# Designing a minibinder against a Cytophagales response regulator

The target is a two-component system response regulator protein from Cytophagales, or possibly one domain of it: MKEVLKDYSTKSNGNNNGKRTLQKENKLLVKDALFVRNKGNLVKVKFKDIMWMKGDGNYTTLVTRDSVYSLRNILKEFESVLPEEEFIRIHKSYIVRIEEILTINPKELTVGKDSVPVGRTYYQNLINGINKLGSGGGE

The starting design is a 65-residue minibinder: SSFLANPERRARFEEWDREFSELNRAFDALAAALGPLSPEQQAELNRLQDEAFEALLEKYFGGDQ

A model of the two together, with the target as the first chain:
Amino acid sequence: MKEVLKDYSTKSNGNNNGKRTLQKENKLLVKDALFVRNKGNLVKVKFKDIMWMKGDGNYTTLVTRDSVYSLRNILKEFESVLPEEEFIRIHKSYIVRIEEILTINPKELTVGKDSVPVGRTYYQNLINGINKLGSGGGE
Amino acid sequence: SSFLANPERRARFEEWDREFSELNRAFDALAAALGPLSPEQQAELNRLQDEAFEALLEKYFGGDQ
Repeated sequence: MKEVLKDYSTKSNGNNNGKRTLQKENKLLVKDALFVRNKGNLVKVKFKDIMWMKGDGNYTTLVTRDSVYSLRNILKEFESVLPEEEFIRIHKSYIVRIEEILTINPKELTVGKDSVPVGRTYYQNLINGINKLGSGGGE
Repeated sequence: SSFLANPERRARFEEWDREFSELNRAFDALAAALGPLSPEQQAELNRLQDEAFEALLEKYFGGDQ
């Protein structure tokens, strides 16, 4: 039995004028990743490898395990396409991968060894989001 | 760990981020000074901005492979 690798088709309207992120693909491989433009190539970036991202104007910087990418997409576009159970916005300018958070306080959190600010109005939603995923009051 | 867990990369990231923000603000000011642009003019401005930011990223991270 052969494993079927499905080619994905990134629609031409991705990254167009910075209005939209790369569209999610309804394919097995694409469901867990984004495609980002880097030096004339589309590069697959798995969600599990994205540590955090920072928005500034029309651009968002993705910080991954292996690299940094700068994309013409506003942070809200990423928020709208990233899985809500995996990523959370914790500041007007930052989204982080929930599984990679190590510590939290009202002013900042750590993702790996990176310190990321927590917005004053985002702290409660952050805590509620963590409780929904982990609600492990049992132990 | 993230790409930035390395302290030297983090220091470069902080410098890059400052320049990136300044350049973003400069392009915002330019766009405001030019006023309304045609779609073609807007696309050209976007292309120049993208090229500037790609160059900036290369300046700070082009050797990190």

The site lies mostly on the target's strands. Target Met51, Trp52, Val63 and Val68 offer nonpolar surface, alongside Thr61 and the ring of Tyr59, while Lys39, Lys54, Asp56, Arg72 and Asp114 supply charges. The binder covers this face with an N-terminal loop and two helices.

Structures and outcomes here are computed, so every statement about binding is a prediction and not a measurement. Each trial mutates the best design so far, called the baseline.

## Trial 1: F53H

Summed up in a word, the prediction for F53H is "better". Binder position 53, in helix 2, packs on target Tyr59 with either ring, while binder Asn24 loses a hydrogen bond to the backbone of target Asp56. A smaller, more polar ring may suit the tyrosine, but the contacts do not explain the gain. His53 joins the baseline.

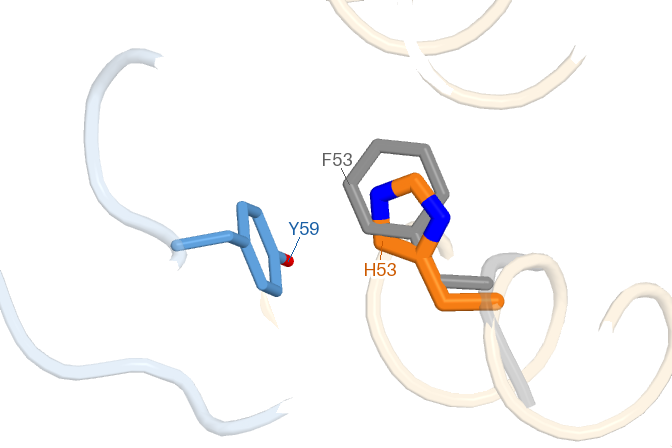
F53H beside target Tyr59, with the old side chain in gray, the new one in orange and target residues in blue. These views use one predicted model apiece and draw its polar contacts as dashes; the text goes by what most predictions agree on, which may be fewer bonds.

## Trial 2: E8D and E22R

Bearing E8D and E22R, the binder is predicted to bind more strongly. Both positions lie in helix 1, and neither keeps in contact with the target before or after. One mutation shortens an acid and the other reverses a charge, so the effect could be electrostatic or internal to the helix. Both are carried forward, and neither can be credited alone.

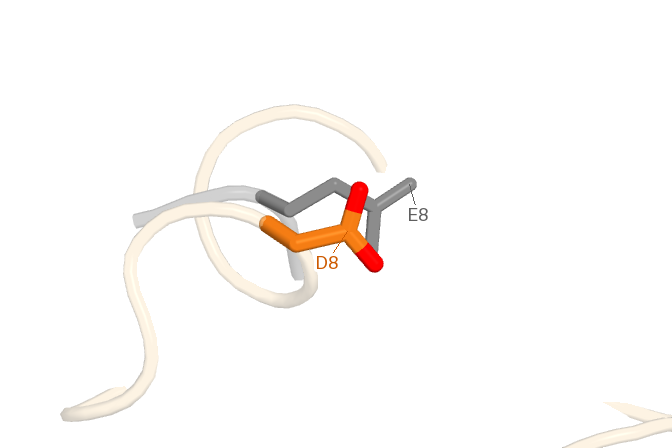
E8D, with no target residue near enough to be drawn.

## Trial 3: F3L

Next to the baseline, the F3L variant is predicted to bind worse. Binder Phe3, in the N-terminal loop, packs on target Asp66, Ser67 and Val68, and its backbone hydrogen-bonds to those of target Thr64 and Arg65. Leucine loses the Val68 contact and the Thr64 bond, and binder Ser2 lets go of target Met51 and Asp114.

New contacts elsewhere, including binder Leu4 on target Asp114, do not make up the difference. The broad aromatic ring probably seats the loop better than leucine can. Phe3 stays.

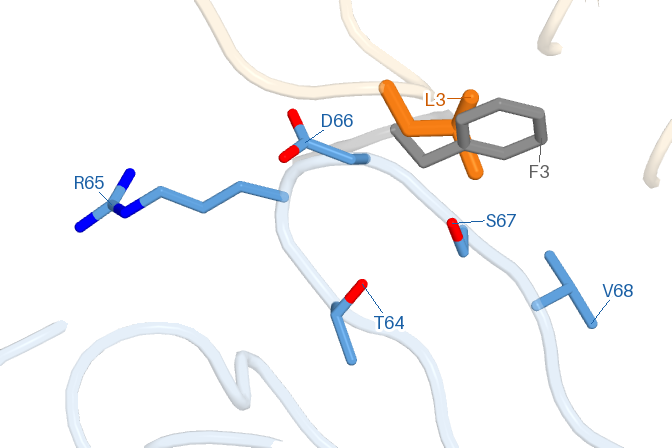
F3L with target Thr64, Arg65, Asp66, Ser67 and Val68.

## Trial 4: F3S and F13W

With F3S and F13W, predicted binding comes out far weaker than for the baseline. Binder Ser3 makes no lasting contact. In helix 1, binder Trp13 still packs on target Trp52, Thr61 and Val63, but loses the Val68 contact that phenylalanine makes. The binder shifts, and its Ser2 and Leu4 lose their contacts too.

Removing one ring and enlarging another may disrupt a shared nonpolar cluster, although the two effects cannot be separated. Neither mutation is kept.

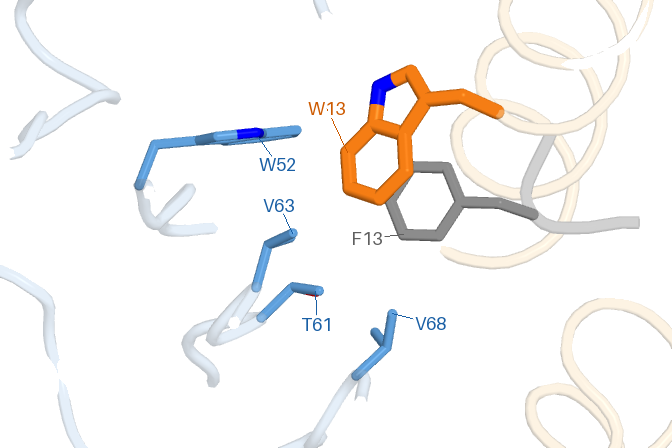
F13W with target Trp52, Thr61, Val63 and Val68.

## Trial 5: S21N

In a word, the prediction for S21N is "worse". Binder Ser21, in helix 1, only grazes target Asp56, and asparagine brushes target Lys54 and Asp56 without forming a steady bond. The contacts say little about the loss, though asparagine is generally a poor helix former. Ser21 stays.

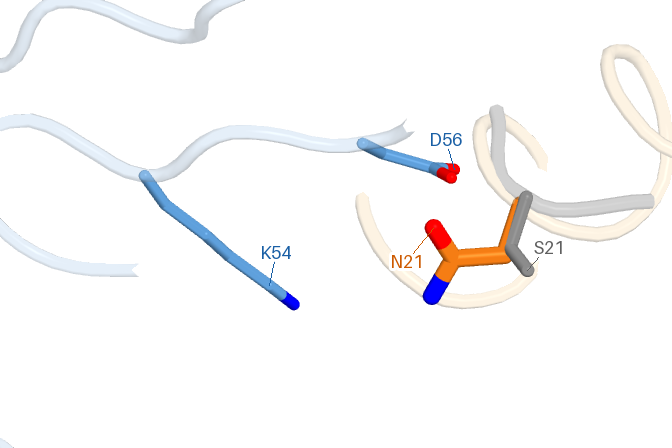
S21N near target Lys54 and Asp56.

## Trial 6: L4F and N24Y

Carrying L4F and N24Y, the binder is expected to bind far less strongly. In the loop, binder Phe4 adds target Trp52 and Asp114 to leucine's contact with Val63. In helix 1, binder Tyr24 trades asparagine's hydrogen bond to target Asp56 for packing on target Tyr59.

The binder shifts, its Ser2 comes loose, its Phe3 loses the bond to target Thr64, and its Asp17 ends up near the like charge of target Asp56. The added bulk seems to gain local packing at the expense of the overall fit. Both mutations are dropped.

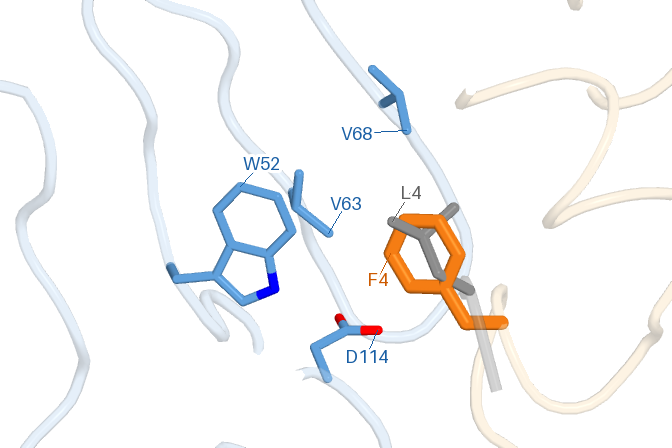
L4F with target Trp52, Val63, Val68 and Asp114.

## Trial 7: F3Q and D17L

Against the baseline, the variant with F3Q and D17L is predicted to bind far worse. It has no reliable modelled position on the target, so its contacts are unknown. The mutations remove the ring of binder Phe3 and the charge that lets binder Asp17, in helix 1, form a salt bridge with target Lys54. Either loss could contribute, and the baseline stands.

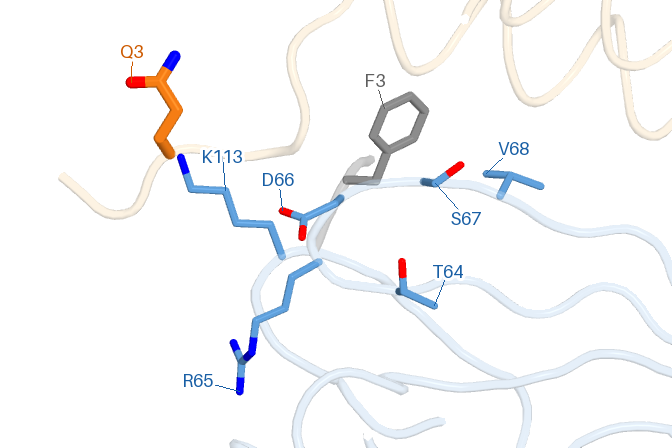
F3Q laid onto the earlier design's pose, with target Thr64, Arg65, Asp66, Ser67, Val68 and Lys113.

## Trial 8: S1Q and W16H

With S1Q and W16H, computed binding comes out stronger than for the baseline. At the binder's N-terminus, Gln1 skims target Met51 and Arg65, as serine does, and also Gly112. In helix 1, binder His16 gives up tryptophan's packing on target Thr61 and only brushes target Ser70.

Binder Leu57 now packs on target Val68 and Tyr69, while binder Asn24 loses its hydrogen bond to target Asp56. The smaller ring may let helix 2 settle closer, but the credit belongs to the pair. Both mutations join the baseline.

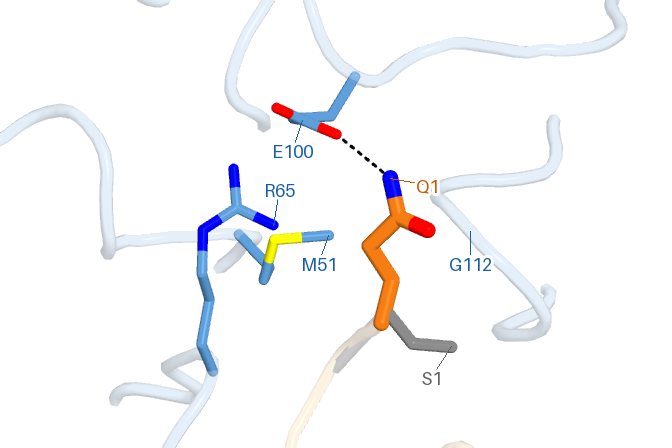
S1Q with target Met51, Arg65, Glu100 and Gly112.

## Trial 9: A5S and L57F

The one-word prediction for A5S with L57F is "worse". In the loop, binder Ala5 packs on target Lys113, which serine hardly reaches. In helix 2, binder Leu57 packs on target Val68, Tyr69 and Ser70, whereas phenylalanine keeps only Val68. Binder Phe20 also leaves target Asp56.

A rigid ring may fit this strand less well than a branched aliphatic chain, though the polar serine could share the blame. Neither mutation is kept.

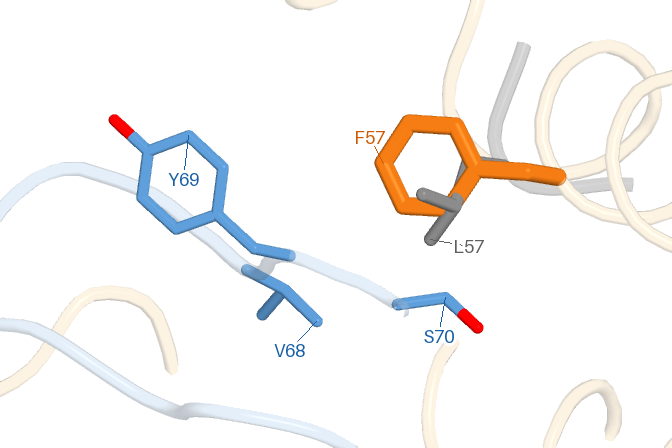
L57F with target Val68, Tyr69 and Ser70.

## Trial 10: F20M and Q49Y

Bearing F20M and Q49Y, the binder is predicted to bind far less strongly, and it cannot be placed on the target with confidence. In the baseline, binder Phe20 in helix 1 and Gln49 in helix 2 both pack on target Tyr59, and Phe20 also rests on target Asp56. Swapping one for a flexible chain and the other for a bulky ring may spoil the fit around that tyrosine. Both mutations are dropped.

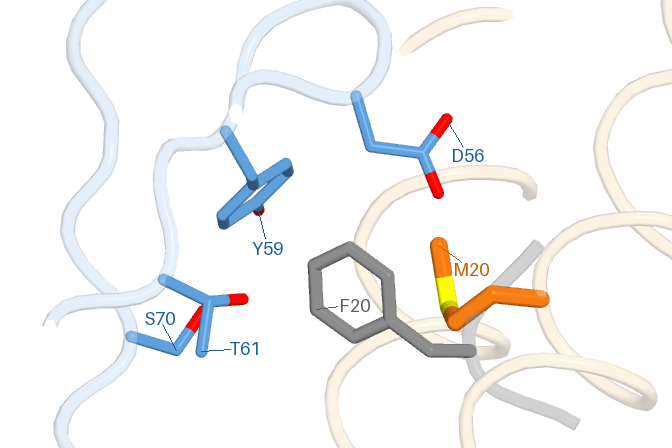
F20M with target Asp56, Tyr59, Thr61 and Ser70.

## Trial 11: S2Y and D17Q

Next to the baseline, the variant with S2Y and D17Q is predicted to bind about equally well. Binder Tyr2 keeps serine's contacts with target Met51 and Asp114, adds packing on target Val63 and Gly112, and hydrogen-bonds to target Trp52. Binder Gln17 exchanges the salt bridge with target Lys54 for packing and a hydrogen bond at target Thr61.

Binder Phe3 loses its bond to target Thr64. Gains and losses may cancel, and the salt bridge appears replaceable in this combination. The baseline is unchanged.

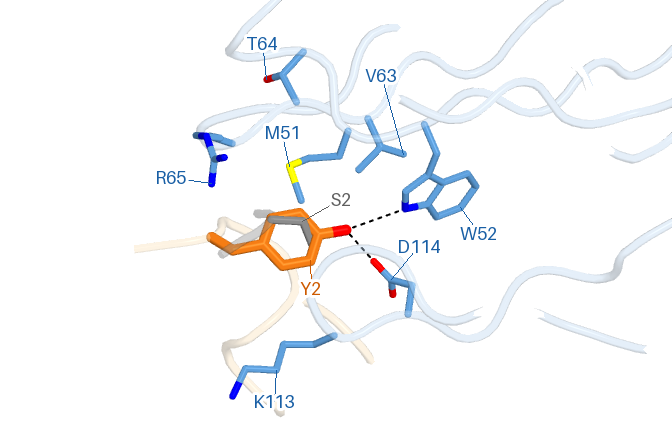
S2Y with target Met51, Trp52, Val63, Thr64, Arg65, Lys113 and Asp114.

## Trial 12: R10E and L57Q

With R10E and L57Q, predicted binding comes out weaker than for the baseline. Binder Arg10, in helix 1, lightly touches target Lys113 and Asp114, while glutamate has no steady partner. Binder Gln57 replaces leucine's packing along the strand with a hydrogen bond to target Ser70.

The binder shifts and its Ser2 loses hold, although its Arg9 gains a salt bridge with target Asp114. Lost nonpolar packing and an acid placed near that aspartate are both plausible causes. Neither mutation is kept.

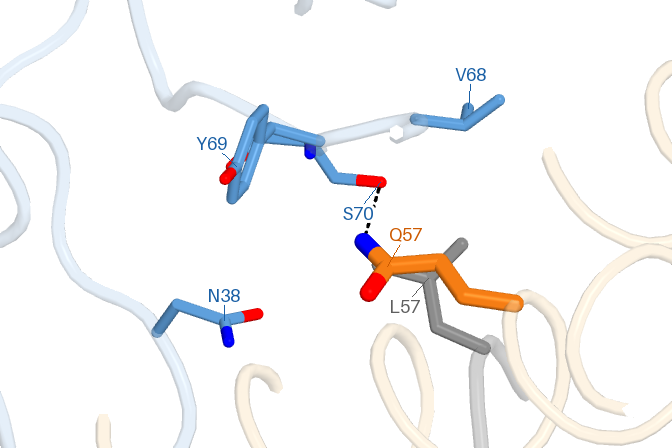
L57Q with target Asn38, Val68, Tyr69 and Ser70.

## Trial 13: F3Q and F20S

Put in a word, the prediction for F3Q with F20S is "worse". Binder Gln3 makes no lasting contact, and binder Ser20 loses target Tyr59 and only grazes target Asp56. The binder shifts, freeing its Ser2 and Leu4, while its Arg9 and Arg10 form salt bridges with target Asp114 and Glu108, respectively. These charge pairs apparently cannot replace the packing of the two rings. The baseline stands.

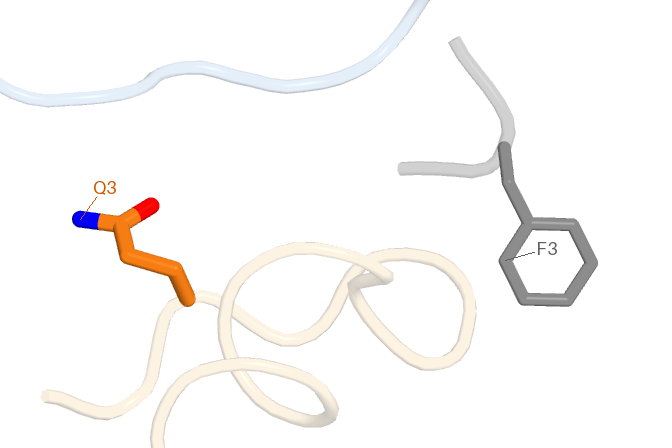
F3Q with the old binder laid onto the new pose and no target residue near enough to be drawn.

## Trial 14: D50F

Bearing D50F, the binder is expected to bind less strongly. Binder Asp50, in helix 2, hydrogen-bonds to target Tyr59 and forms a salt bridge with target Arg72, despite lying near the like charge of target Glu3. Phenylalanine can make neither bond and packs on target Arg37 instead. Binder Phe20 also loses target Asp56 and Tyr59.

This single mutation suggests that the aspartate's polar bonds help position the helices. Asp50 stays.

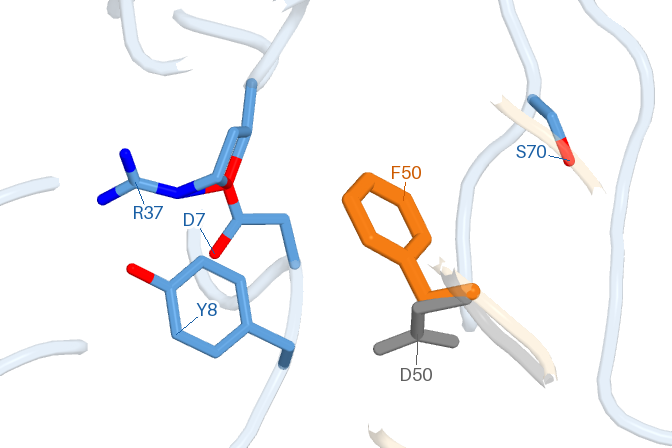
D50F with the old binder laid onto the new pose, showing target Asp7, Tyr8, Arg37 and Ser70.

## Trial 15: Q65Y

Against the baseline, the Q65Y variant is predicted to bind about equally well. Gln65, the binder's last residue, just brushes target Ser67. Tyrosine packs on and hydrogen-bonds to that serine, and also bonds to the backbone of target Val68. Contacts from a chain end may be worth little if they require a mobile tail to be held still. The mutation is not carried forward.

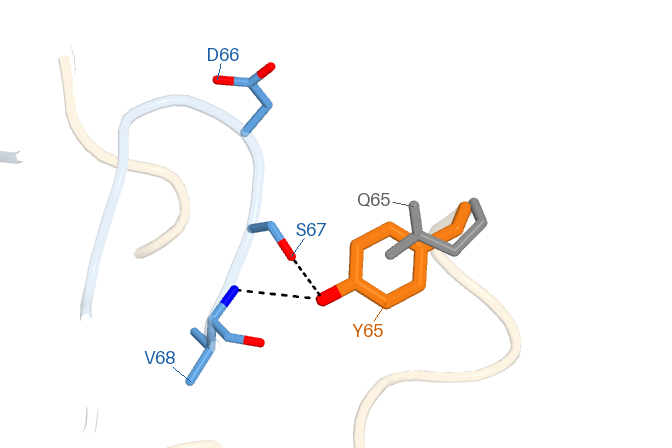
Q65Y with target Asp66, Ser67 and Val68.

## Trial 16: S2N and H53Y

With S2N and H53Y, computed binding comes out far weaker than for the baseline. Binder Asn2 still packs on target Met51 but lacks serine's hydrogen bond to target Asp114, and binder Phe3 loses its bond to target Thr64. Binder Tyr53 packs on target Tyr59, as histidine does.

A looser loop or a ring too large for position 53 could be responsible, but these modest contact changes do not account for so large a drop. Both mutations are dropped.

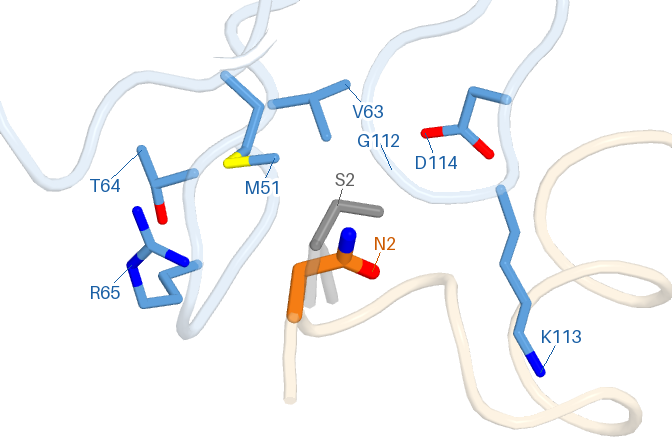
S2N with target Met51, Val63, Thr64, Arg65, Gly112, Lys113 and Asp114.

## Trial 17: E58T

In a word, the prediction for E58T is "neutral". Binder Glu58, in helix 2, forms a salt bridge with target Lys39, which the short, uncharged threonine scarcely reaches. Binder Glu54 picks up packing and a hydrogen bond to that lysine's backbone, which may compensate. The baseline keeps Glu58.

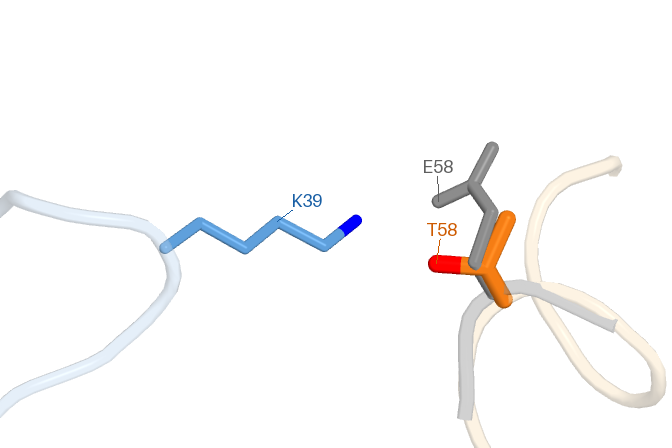
E58T beside target Lys39.

## The final design

The best design is the one from trial 8, carrying S1Q, E8D, W16H, E22R and F53H: QSFLANPDRRARFEEHDREFSRLNRAFDALAAALGPLSPEQQAELNRLQDEAHEALLEKYFGGDQ

It is predicted to bind far better than the starting design, and its interface is modelled with confidence.

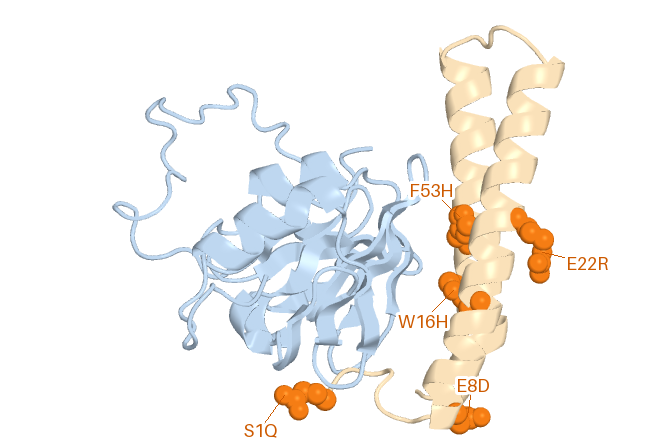
The final complex, with the target in pale blue, the binder in pale orange and the side chains that differ from the start as orange spheres.

## What the target wants from a binder

The predictions favor an N-terminal loop held against target residues 64 to 68. Phenylalanine at binder position 3 is the best-supported choice, since even leucine fares worse. Binder Leu4 and Phe13 extend the nonpolar packing over target Val63, and Phe13 also covers target Trp52, Thr61 and Val68. Binder position 2 appears to suit a side chain that can hydrogen-bond to target Asp114.

Around target Tyr59, the predictions favor histidine over phenylalanine at binder position 53, and an aspartate at 50 that also pairs with target Arg72. They also support phenylalanine at binder position 20, leucine at 57 and the smaller histidine at 16, although those positions change only in paired mutations.

The predictions disfavor stripping the rings from binder positions 3 and 20, making position 50 nonpolar, and placing asparagine at 21. Extra bulk at binder positions 4, 13, 24, 49, 53 or 57 calls for caution, as each case belongs to a losing pair. The salt bridges to target Lys39 and Lys54 look replaceable, and extra contacts from the binder's C-terminus bring no predicted gain.